Biochemist: What surface does this minibinder cover on its target, a flavin reductase family protein from an unclassified Quinella?

The target sequence is MKREINPFDYAGEIFRALPGGILLTSEAEDCVNAMTIGWGTVGIEWGVPIFAAYVRTNRFTYELIERTGEFTVCAPIGEPSVDVRKAIALCGSKSGRDMDKIAKAGLHVVEAEIVRPPAIKELPLTFECRVVFTQEQPVKEISSRLAKKFYPASGEHSAPHVAYYGEILKAYIIED

The 65-residue starting binder is MMTLKEKVEAQAEKLRRRIEERYGEPDLTVLSAIFNDPDDDENRDILEEYIELLDLIQEYEESQA

Structure prediction before any mutation:
């Protein structure tokens, strides 16, 4: 059961949840992926509610969103249980190409209402998003203090982020 | 020798020190940074230590039920 909500009423809940990790789902060609994210921006642009997702260009999620332009954001409400915290951590510790990752973390997908990527039962606060604008974030444009911390000059670990501005087409809480 | 509560506290302190050495950041932003680069070997190690802490917390809570 999905209880429709106004995303404006829950932006603070998303912001409070991000430091502990929330999940971003994406899907292409019947391949579903859940990626743990700790960064995100909720706001309004072009007159619509937006979730901006930041994805490094070396992540499997980048490939999926580039192909489909759709994702979901799945967050806990309040303090997550230890089991949910472990699931979030496990989704953040594995390569995204493991099709069983969601189930191995003890999570259950729920069919979304509008977009192709699924919602997740155990992280019931859901935004269904469609990309309306994509912006590369060149490392040279980032302040040197932050760039040195997050984009050291070596390997794939220094890959820049792309900002995917997703219009929030549907927002709800899963209550089953 | 160590109780479950003492093990939880010791692991949490170890994790906090490891994160502060890497990022120098307040707790609010620390896990969020780790999730943004999971292929970094040090971040992967920190995340494994976090999972170990969560396991200890769960064991402690079950012992109190």
């Amino acid at each position: 059961m999905k209880r429709e909500i106004n995303p404006f009423d829950y932006a603070g809940e998303i912001f409070r949840a991000l430091p502990g990790g929330i999940l971003l789902t994406s899907e292409a060609e019947d391949c579903v992926n859940a990626m743990t994210i700790g960064w995100g921006t909720v706001g309004i642009e072009w007159g619509v509610p937006i979730f901006a997702a930041y994805v490094r260009t070396n992540r499997f999620t980048y490939e999926l969103i580039e192909r489909t332009g759709e994702f979901t954001v799945c967050a806990p409400i309040g303090e997550p249980s230890v089991d949910v915290r472990k699931a979030i951590a496990l989704c953040g510790s594995k390569s995204g190409r493991d099709m069983d990752k969601i189930a191995k973390a003890g999570l259950h997908v729920v069919e979304a209402e509008i977009v192709r990527p699924p919602a997740i039962k155990e992280l019931p606060l859901t935004f269904e998003c469609r990309v309306v604008f994509t912006q590369e974030q060149p490392v040279k444009e980032i302040s040197s203090r932050l760039a040195k911390k997050f984009y050291p000059a070596s390997g794939e670990h220094s890959a820049p982020h792309v900002a995917y501005y997703g219009e929030i087409l549907k927002a709800y809480i899963i209550e089953d | 020798m160590m109780t479950l509560k003492e093990k939880v506290e010791a692991q949490a302190e170890k994790l906090r020190r490891r994160i502060e050495e890497r990022y120098g950041e307040p707790d609010l932003t620390v896990l969020s940074a780790i999730f943004n680069d999971p292929d970094d070997d040090e971040n992967r190690d920190i995340l494994e230590e976090y999972i170990e802490l969560l396991d200890l917390i769960q064991e402690y809570e079950e012992s109190q039920a």

Structural biologist: It covers a patch of strands and loops around target Trp39, Arg56 and His161, and a helix bearing Val82, Lys86 and Ala89. The binder's second helix and following loop meet the patch, while its third helix lies along the target helix. All structures and outcomes here are computed, not measured in an assay.

Biochemist: Binder loop residue Asn36 touches target Trp39 and hydrogen-bonds to Arg56 and His161. What does Asn36Gln do?

Structural biologist: Predicted binding is improved, and the mutation is kept. Glutamine retains those contacts and adds hydrogen bonds to the target backbone at Gly38, Trp39 and Tyr54. Its extra methylene probably brings the amide within reach.

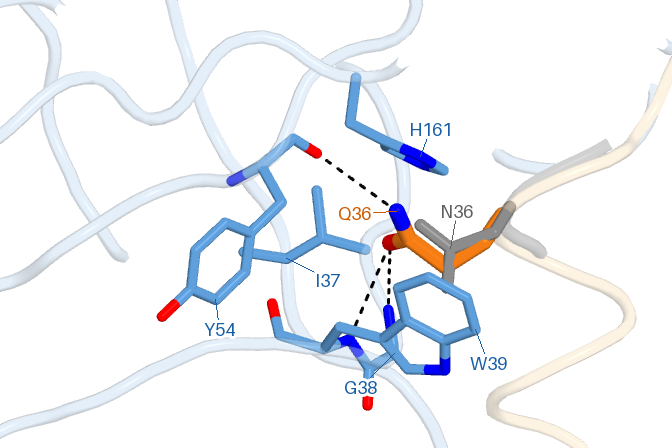
Asn36Gln, with the old side chain gray, the new one orange, and target residues including Gly38, Trp39 and Tyr54 blue. Only one of the repeated predictions is pictured each time, with dashes for its possible hydrogen bonds; a bond that most other predictions lack is treated as absent in the text.

Biochemist: How about Asp39Lys, Tyr50Met, Asp55Leu and Ile57Glu together? Asp39 grazes target Asn58 and Arg59, Tyr50 rests on Ala89, Asp55 forms a salt bridge with Lys86, and Ile57 brushes Val82.

Structural biologist: Predicted binding is greatly reduced. The binder cannot be placed reliably, so losing the salt bridge is only one possible cause.

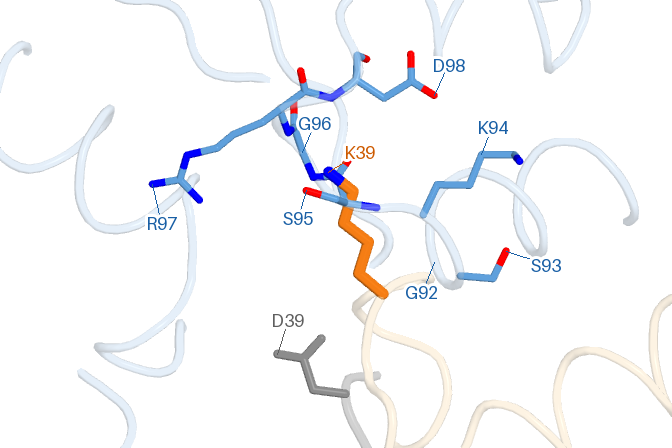
Asp39Lys, overlaid on the earlier pose near target Lys94, Ser95 and Arg97.

Biochemist: And Leu31Ser, Gln36Trp, Asp37Trp and Ile51Val? Gln36 makes those hydrogen bonds, Leu31 skims target Pro19, Asp37 meets Arg56, and Ile51 touches Ala89 and Leu90.

Structural biologist: This mutant is a far poorer predicted binder, again without a dependable placement. Two bulky tryptophans may overcrowd the loop, though no mutation is isolated.

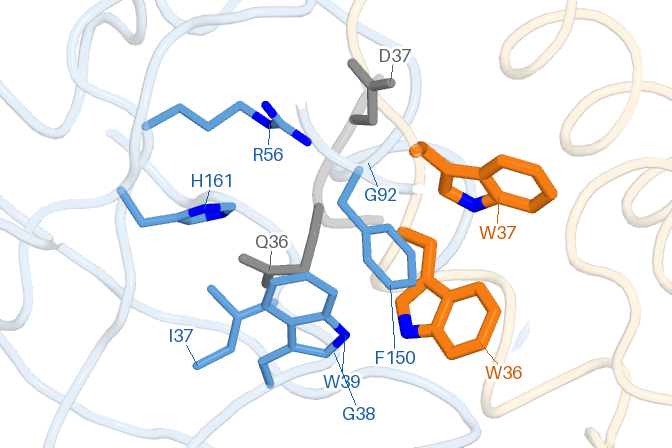
Gln36Trp and Asp37Trp, overlaid on the earlier pose near target Trp39, Arg56 and His161.

Biochemist: What about Asp39Gln with Tyr50Val, where the old residues graze target Asn58 and Arg59 and rest on Ala89, respectively?

Structural biologist: Predicted binding is essentially unchanged, so neither is kept. Gln39 bonds to the target backbone at Gly92 and Lys94, but Val50 loses Ala89, and contacts with target Arg56 and Lys149 disappear. Gains and losses may cancel.

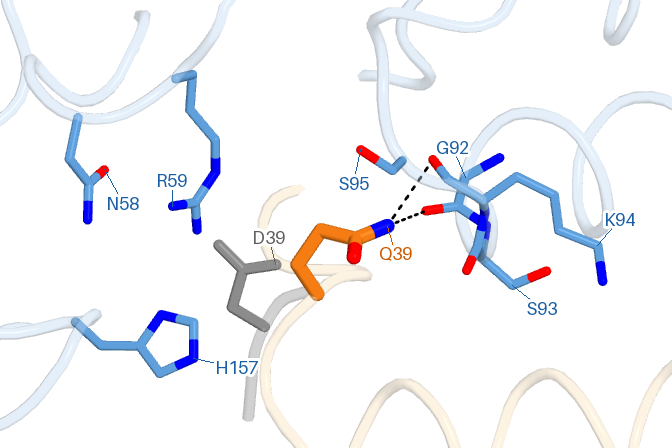
Asp39Gln beside target Arg59, Gly92 and Lys94.

Biochemist: Ile34, in the binder's second helix, makes no lasting target contact. What happens with Ile34Ala?

Structural biologist: It is predicted to strengthen binding and joins the best design so far. Alanine makes no lasting contact either, so contacts don't explain this. Its preference for helices might steady the segment.

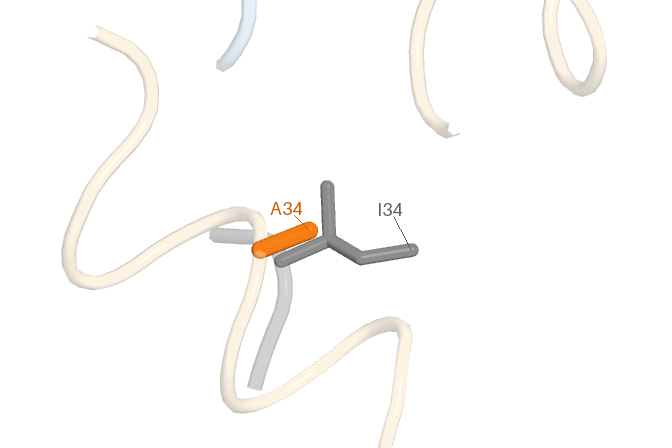
Ile34Ala, with no target residue close enough to draw.

Biochemist: Gln58, in the binder's third helix, touches target Val82 and hydrogen-bonds to Asp83 and Lys86. How does Gln58Ser fare?

Structural biologist: Predicted binding is about the same, and glutamine stays. The shorter serine only brushes target Val82 and Asp83, suggesting those hydrogen bonds add little.

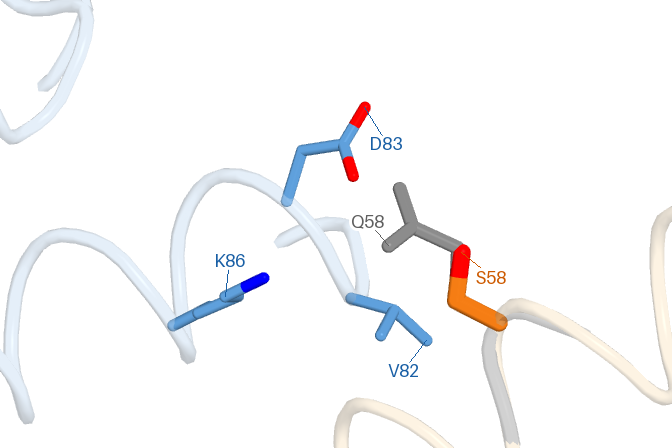
Gln58Ser beside target Val82, Asp83 and Lys86.

Biochemist: Consider Ser32Ala, Asp37Asn, Asp41Pro and Glu62Lys. Ser32 contacts target Pro19 and Gly38 and hydrogen-bonds to Trp39, while Asp37 forms a salt bridge with Arg56. The other two, in the third helix, lack stable target contacts.

Structural biologist: The modelled interface improves, and all four are kept. Ala32 and Asn37 preserve the packing without the Trp39 bond or salt bridge. Pro41 grazes target His157, and binder Leu54 and Ile57 gain contact with Val82. Proline might stabilize the start of its helix, but the credit cannot be divided.

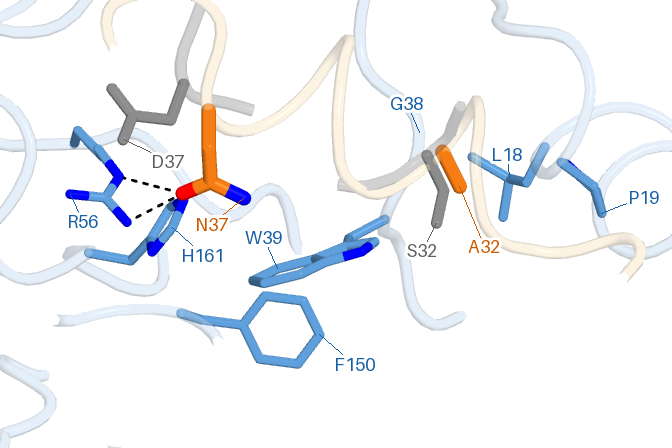
Ser32Ala and Asp37Asn among target Pro19, Gly38, Trp39 and Arg56.

Biochemist: What of Ala33Phe with Gln36Ser? Ala33, in the second helix, lies against target Phe150, and Gln36 bonds to the target backbone and His161.

Structural biologist: The modelled interface deteriorates sharply. Phe33 still meets target Phe150, while Ser36 bonds to Arg56 but loses the bonds to Gly38, Trp39, Tyr54 and His161. Serine is probably too short, and phenylalanine's bulk may contribute.

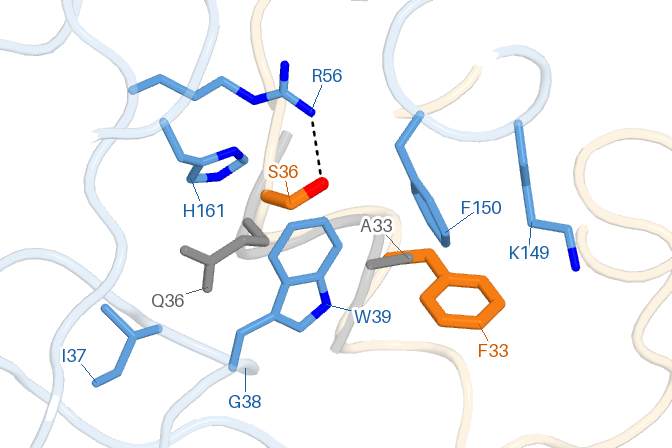
Gln36Ser and Ala33Phe near target Trp39, Arg56 and Phe150.

Biochemist: And Ile19Met with Asp40Glu? Ile19, in the first helix, has no regular target partner, and loop residue Asp40 leans on target His157.

Structural biologist: This is a better predicted binder, and both mutations carry forward. Met19 still has no partner, and Glu40 only skims target Pro152 and His157, so the contacts leave the gain unexplained.

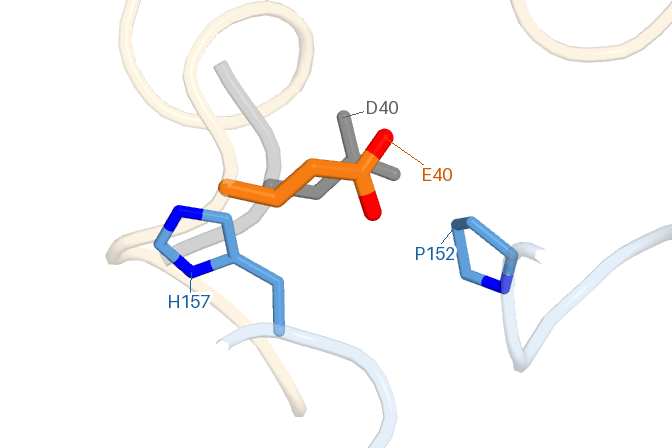
Asp40Glu beside target Pro152 and His157.

Biochemist: Suppose Ala33Tyr accompanies Gln58His. The alanine touches target Phe150, and the glutamine contacts Val82, Asp83 and Lys86.

Structural biologist: The pair is predicted to weaken binding. Tyr33 still touches target Phe150, His58 keeps only the Asp83 bond, and the binder loop's hydrogen bonds rearrange. Either mutation could be responsible.

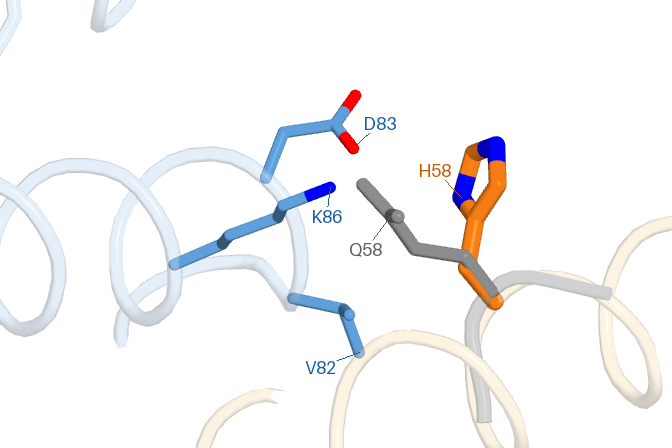
Gln58His near target Val82, Asp83 and Lys86.

Biochemist: What does Gln36Tyr do alone, given glutamine's bonds to target Gly38, Trp39, Tyr54, Arg56 and His161?

Structural biologist: Predicted binding is greatly reduced. Tyrosine packs broadly, including against target Ile37, but loses the hydrogen bonds to Tyr54 and His161, and binder Phe35 leaves target Gly21. A well-placed amide apparently matters more here than added surface.

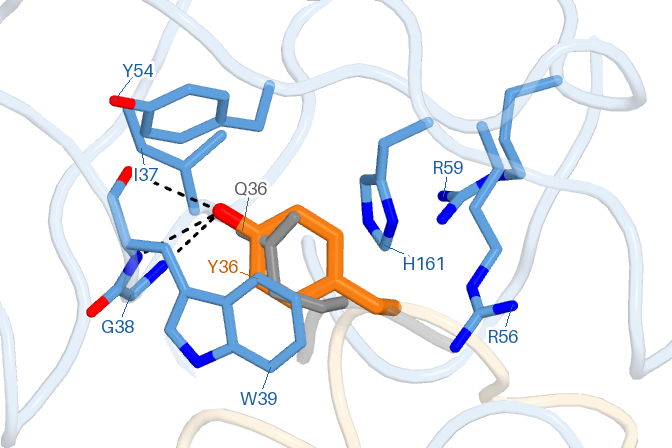
Gln36Tyr among target Ile37, Trp39, Tyr54 and His161.

Biochemist: And Gln58His by itself, replacing the glutamine that meets target Val82, Asp83 and Lys86?

Structural biologist: Predicted binding holds roughly level, and the mutation is not adopted. Histidine again bonds only to target Asp83. That points to Ala33Tyr as the likely liability in the earlier pair, perhaps through crowding.

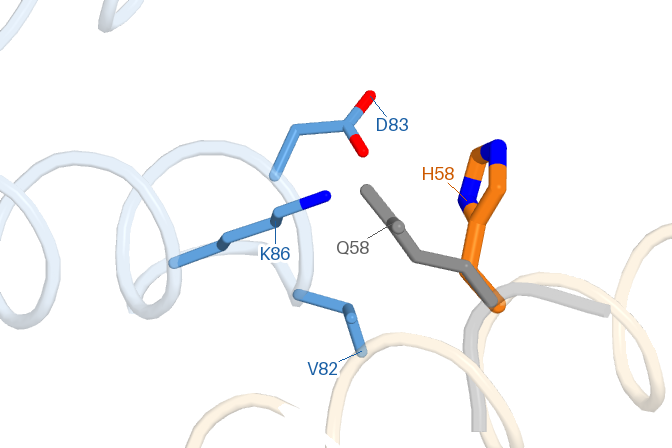
Gln58His with target Val82, Asp83 and Lys86.

Biochemist: Leu47, in the binder's third helix, sits against target Ser93. What follows from Leu47Ile?

Structural biologist: Predicted binding is practically unchanged, so leucine remains. Isoleucine keeps that contact, presumably because its size and hydrophobicity are similar.

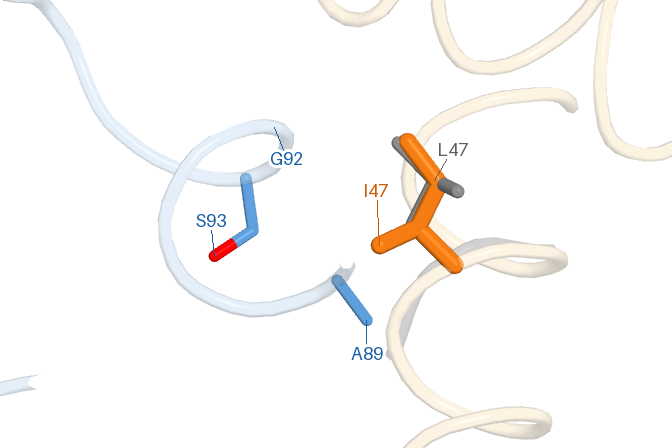
Leu47Ile beside target Ala89, Gly92 and Ser93.

Biochemist: How about Lys7Gln with Gln58Ser? Lys7, in the first helix, has no persistent target contact, while Gln58 meets target Val82, Asp83 and Lys86.

Structural biologist: There is little change in predicted binding, and neither is retained. Gln7 finds no partner and Ser58 makes only glancing contact, again suggesting that position 58's hydrogen bonds are dispensable.

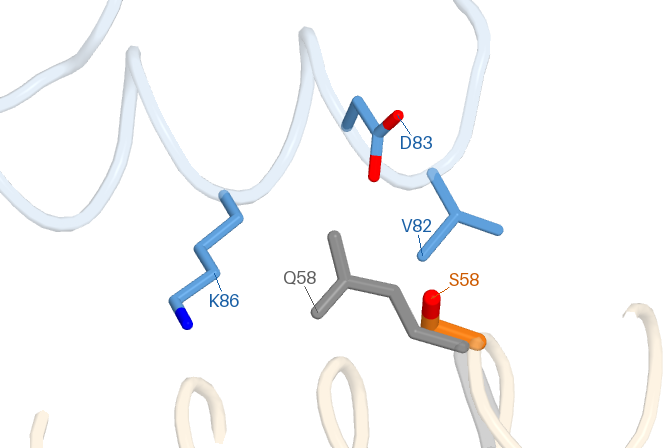
Gln58Ser near target Val82, Asp83 and Lys86.

Biochemist: Take Ala32Val with Asn37His. Ala32 nestles against target Pro19 and Gly38, while Asn37 touches Arg56 and bonds to the backbone of His157.

Structural biologist: That mutant is a much poorer predicted binder. Val32 additionally touches target Trp39. His37 gains Trp39, Phe150 and His161 but loses the His157 bond, and binder Gln36 loses its backbone bond to Arg56. The larger side chains may displace the loop.

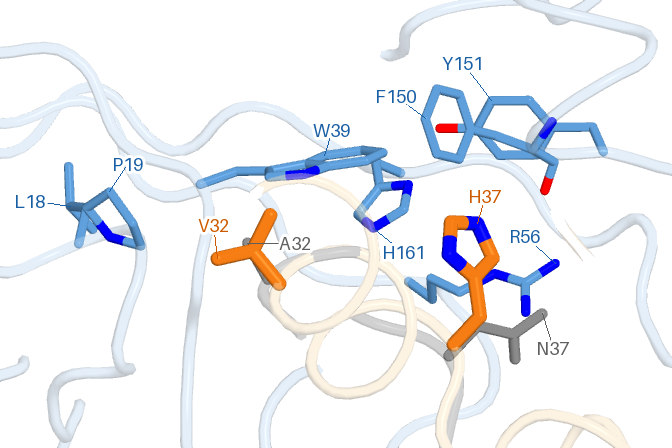
Asn37His and Ala32Val among target Pro19, Trp39, Arg56 and Phe150.

Biochemist: What about Asn37Ile with Ile51Val? The asparagine contacts target Arg56 and His157, and Ile51, in the third helix, covers Ala89 and Leu90.

Structural biologist: They are predicted to weaken binding severely. Ile37 switches to target Phe150 and Tyr151, Val51 scarcely reaches Ala89, and binder Gln36 again loses its Arg56 bond. Both lost polar contacts and thinner helix packing could matter.

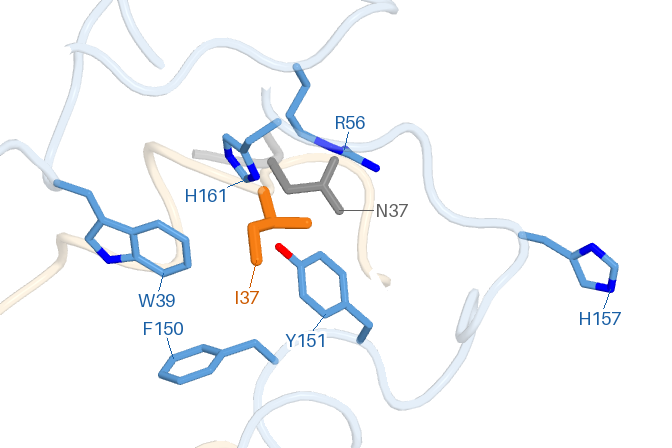
Asn37Ile near target Arg56, Phe150, Tyr151 and His157.

Biochemist: And Arg22Asp with Asn37Trp? Arg22, in the first helix, bonds to the backbone of target Lys149, while Asn37 meets Arg56 and His157.

Structural biologist: Predicted binding is reduced. Asp22 loses its partner, and Trp37 spreads across target Trp39, Arg56, Phe150, Tyr151 and His161 without the His157 bond. Binder Gln36 also loses its Arg56 bond. The extra packing seemingly fails to repay these losses, though the two mutations' effects cannot be separated.

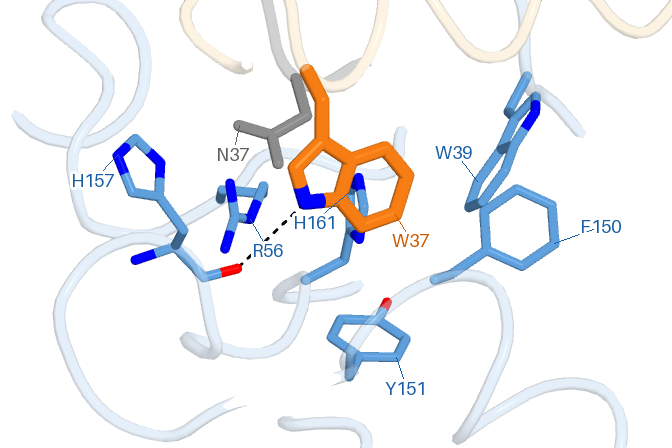
Asn37Trp among target Trp39, Arg56, Phe150 and His161.

Biochemist: Which design is best overall?

Structural biologist: The one carrying Ile19Met, Ser32Ala, Ile34Ala, Asn36Gln, Asp37Asn, Asp40Glu, Asp41Pro and Glu62Lys. It is a far better predicted binder than the start, with a confidently modelled interface.

Its sequence is MMTLKEKVEAQAEKLRRRMEERYGEPDLTVLAAAFQNPDEPENRDILEEYIELLDLIQEYEKSQA

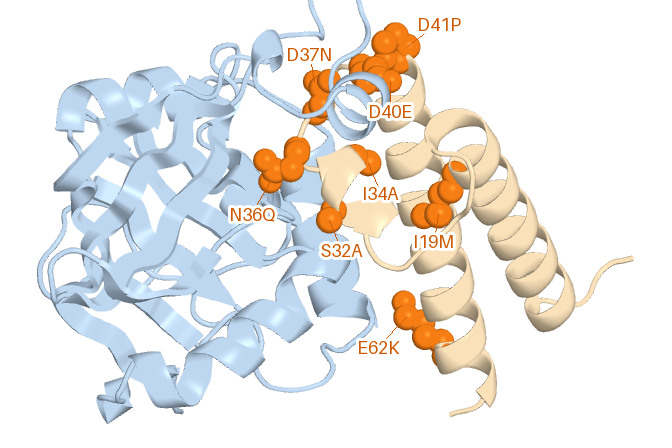
The whole final complex, with the target pale blue, the binder pale orange, and side chains that differ from the start as orange spheres.

Biochemist: So what does this target want from a binder?

Structural biologist: Most clearly, the predictions favor glutamine at binder position 36, long enough to hydrogen-bond to the target backbone at Gly38, Trp39 and Tyr54. They also favor alanine at 34. Small residues at 32 and 33 and asparagine at 37 look preferable, though that evidence comes from combined mutations.

Around this core, the preferred model sets binder Phe35 against target Gly21, Thr36, Ala89 and Gly92. Hydrophobic side chains at binder positions 47, 50, 51, 54 and 57 line the target helix from Val82 to Ser93, and binder Asp55 pairs with Lys86. Position 58 tolerates serine or histidine, and 47 accepts isoleucine.

The predictions argue against aromatic rings at 36 and, less directly, against added bulk at 32, 33 or 37. Such side chains can touch more of the target, yet they repeatedly come with lost hydrogen bonds in the binder loop.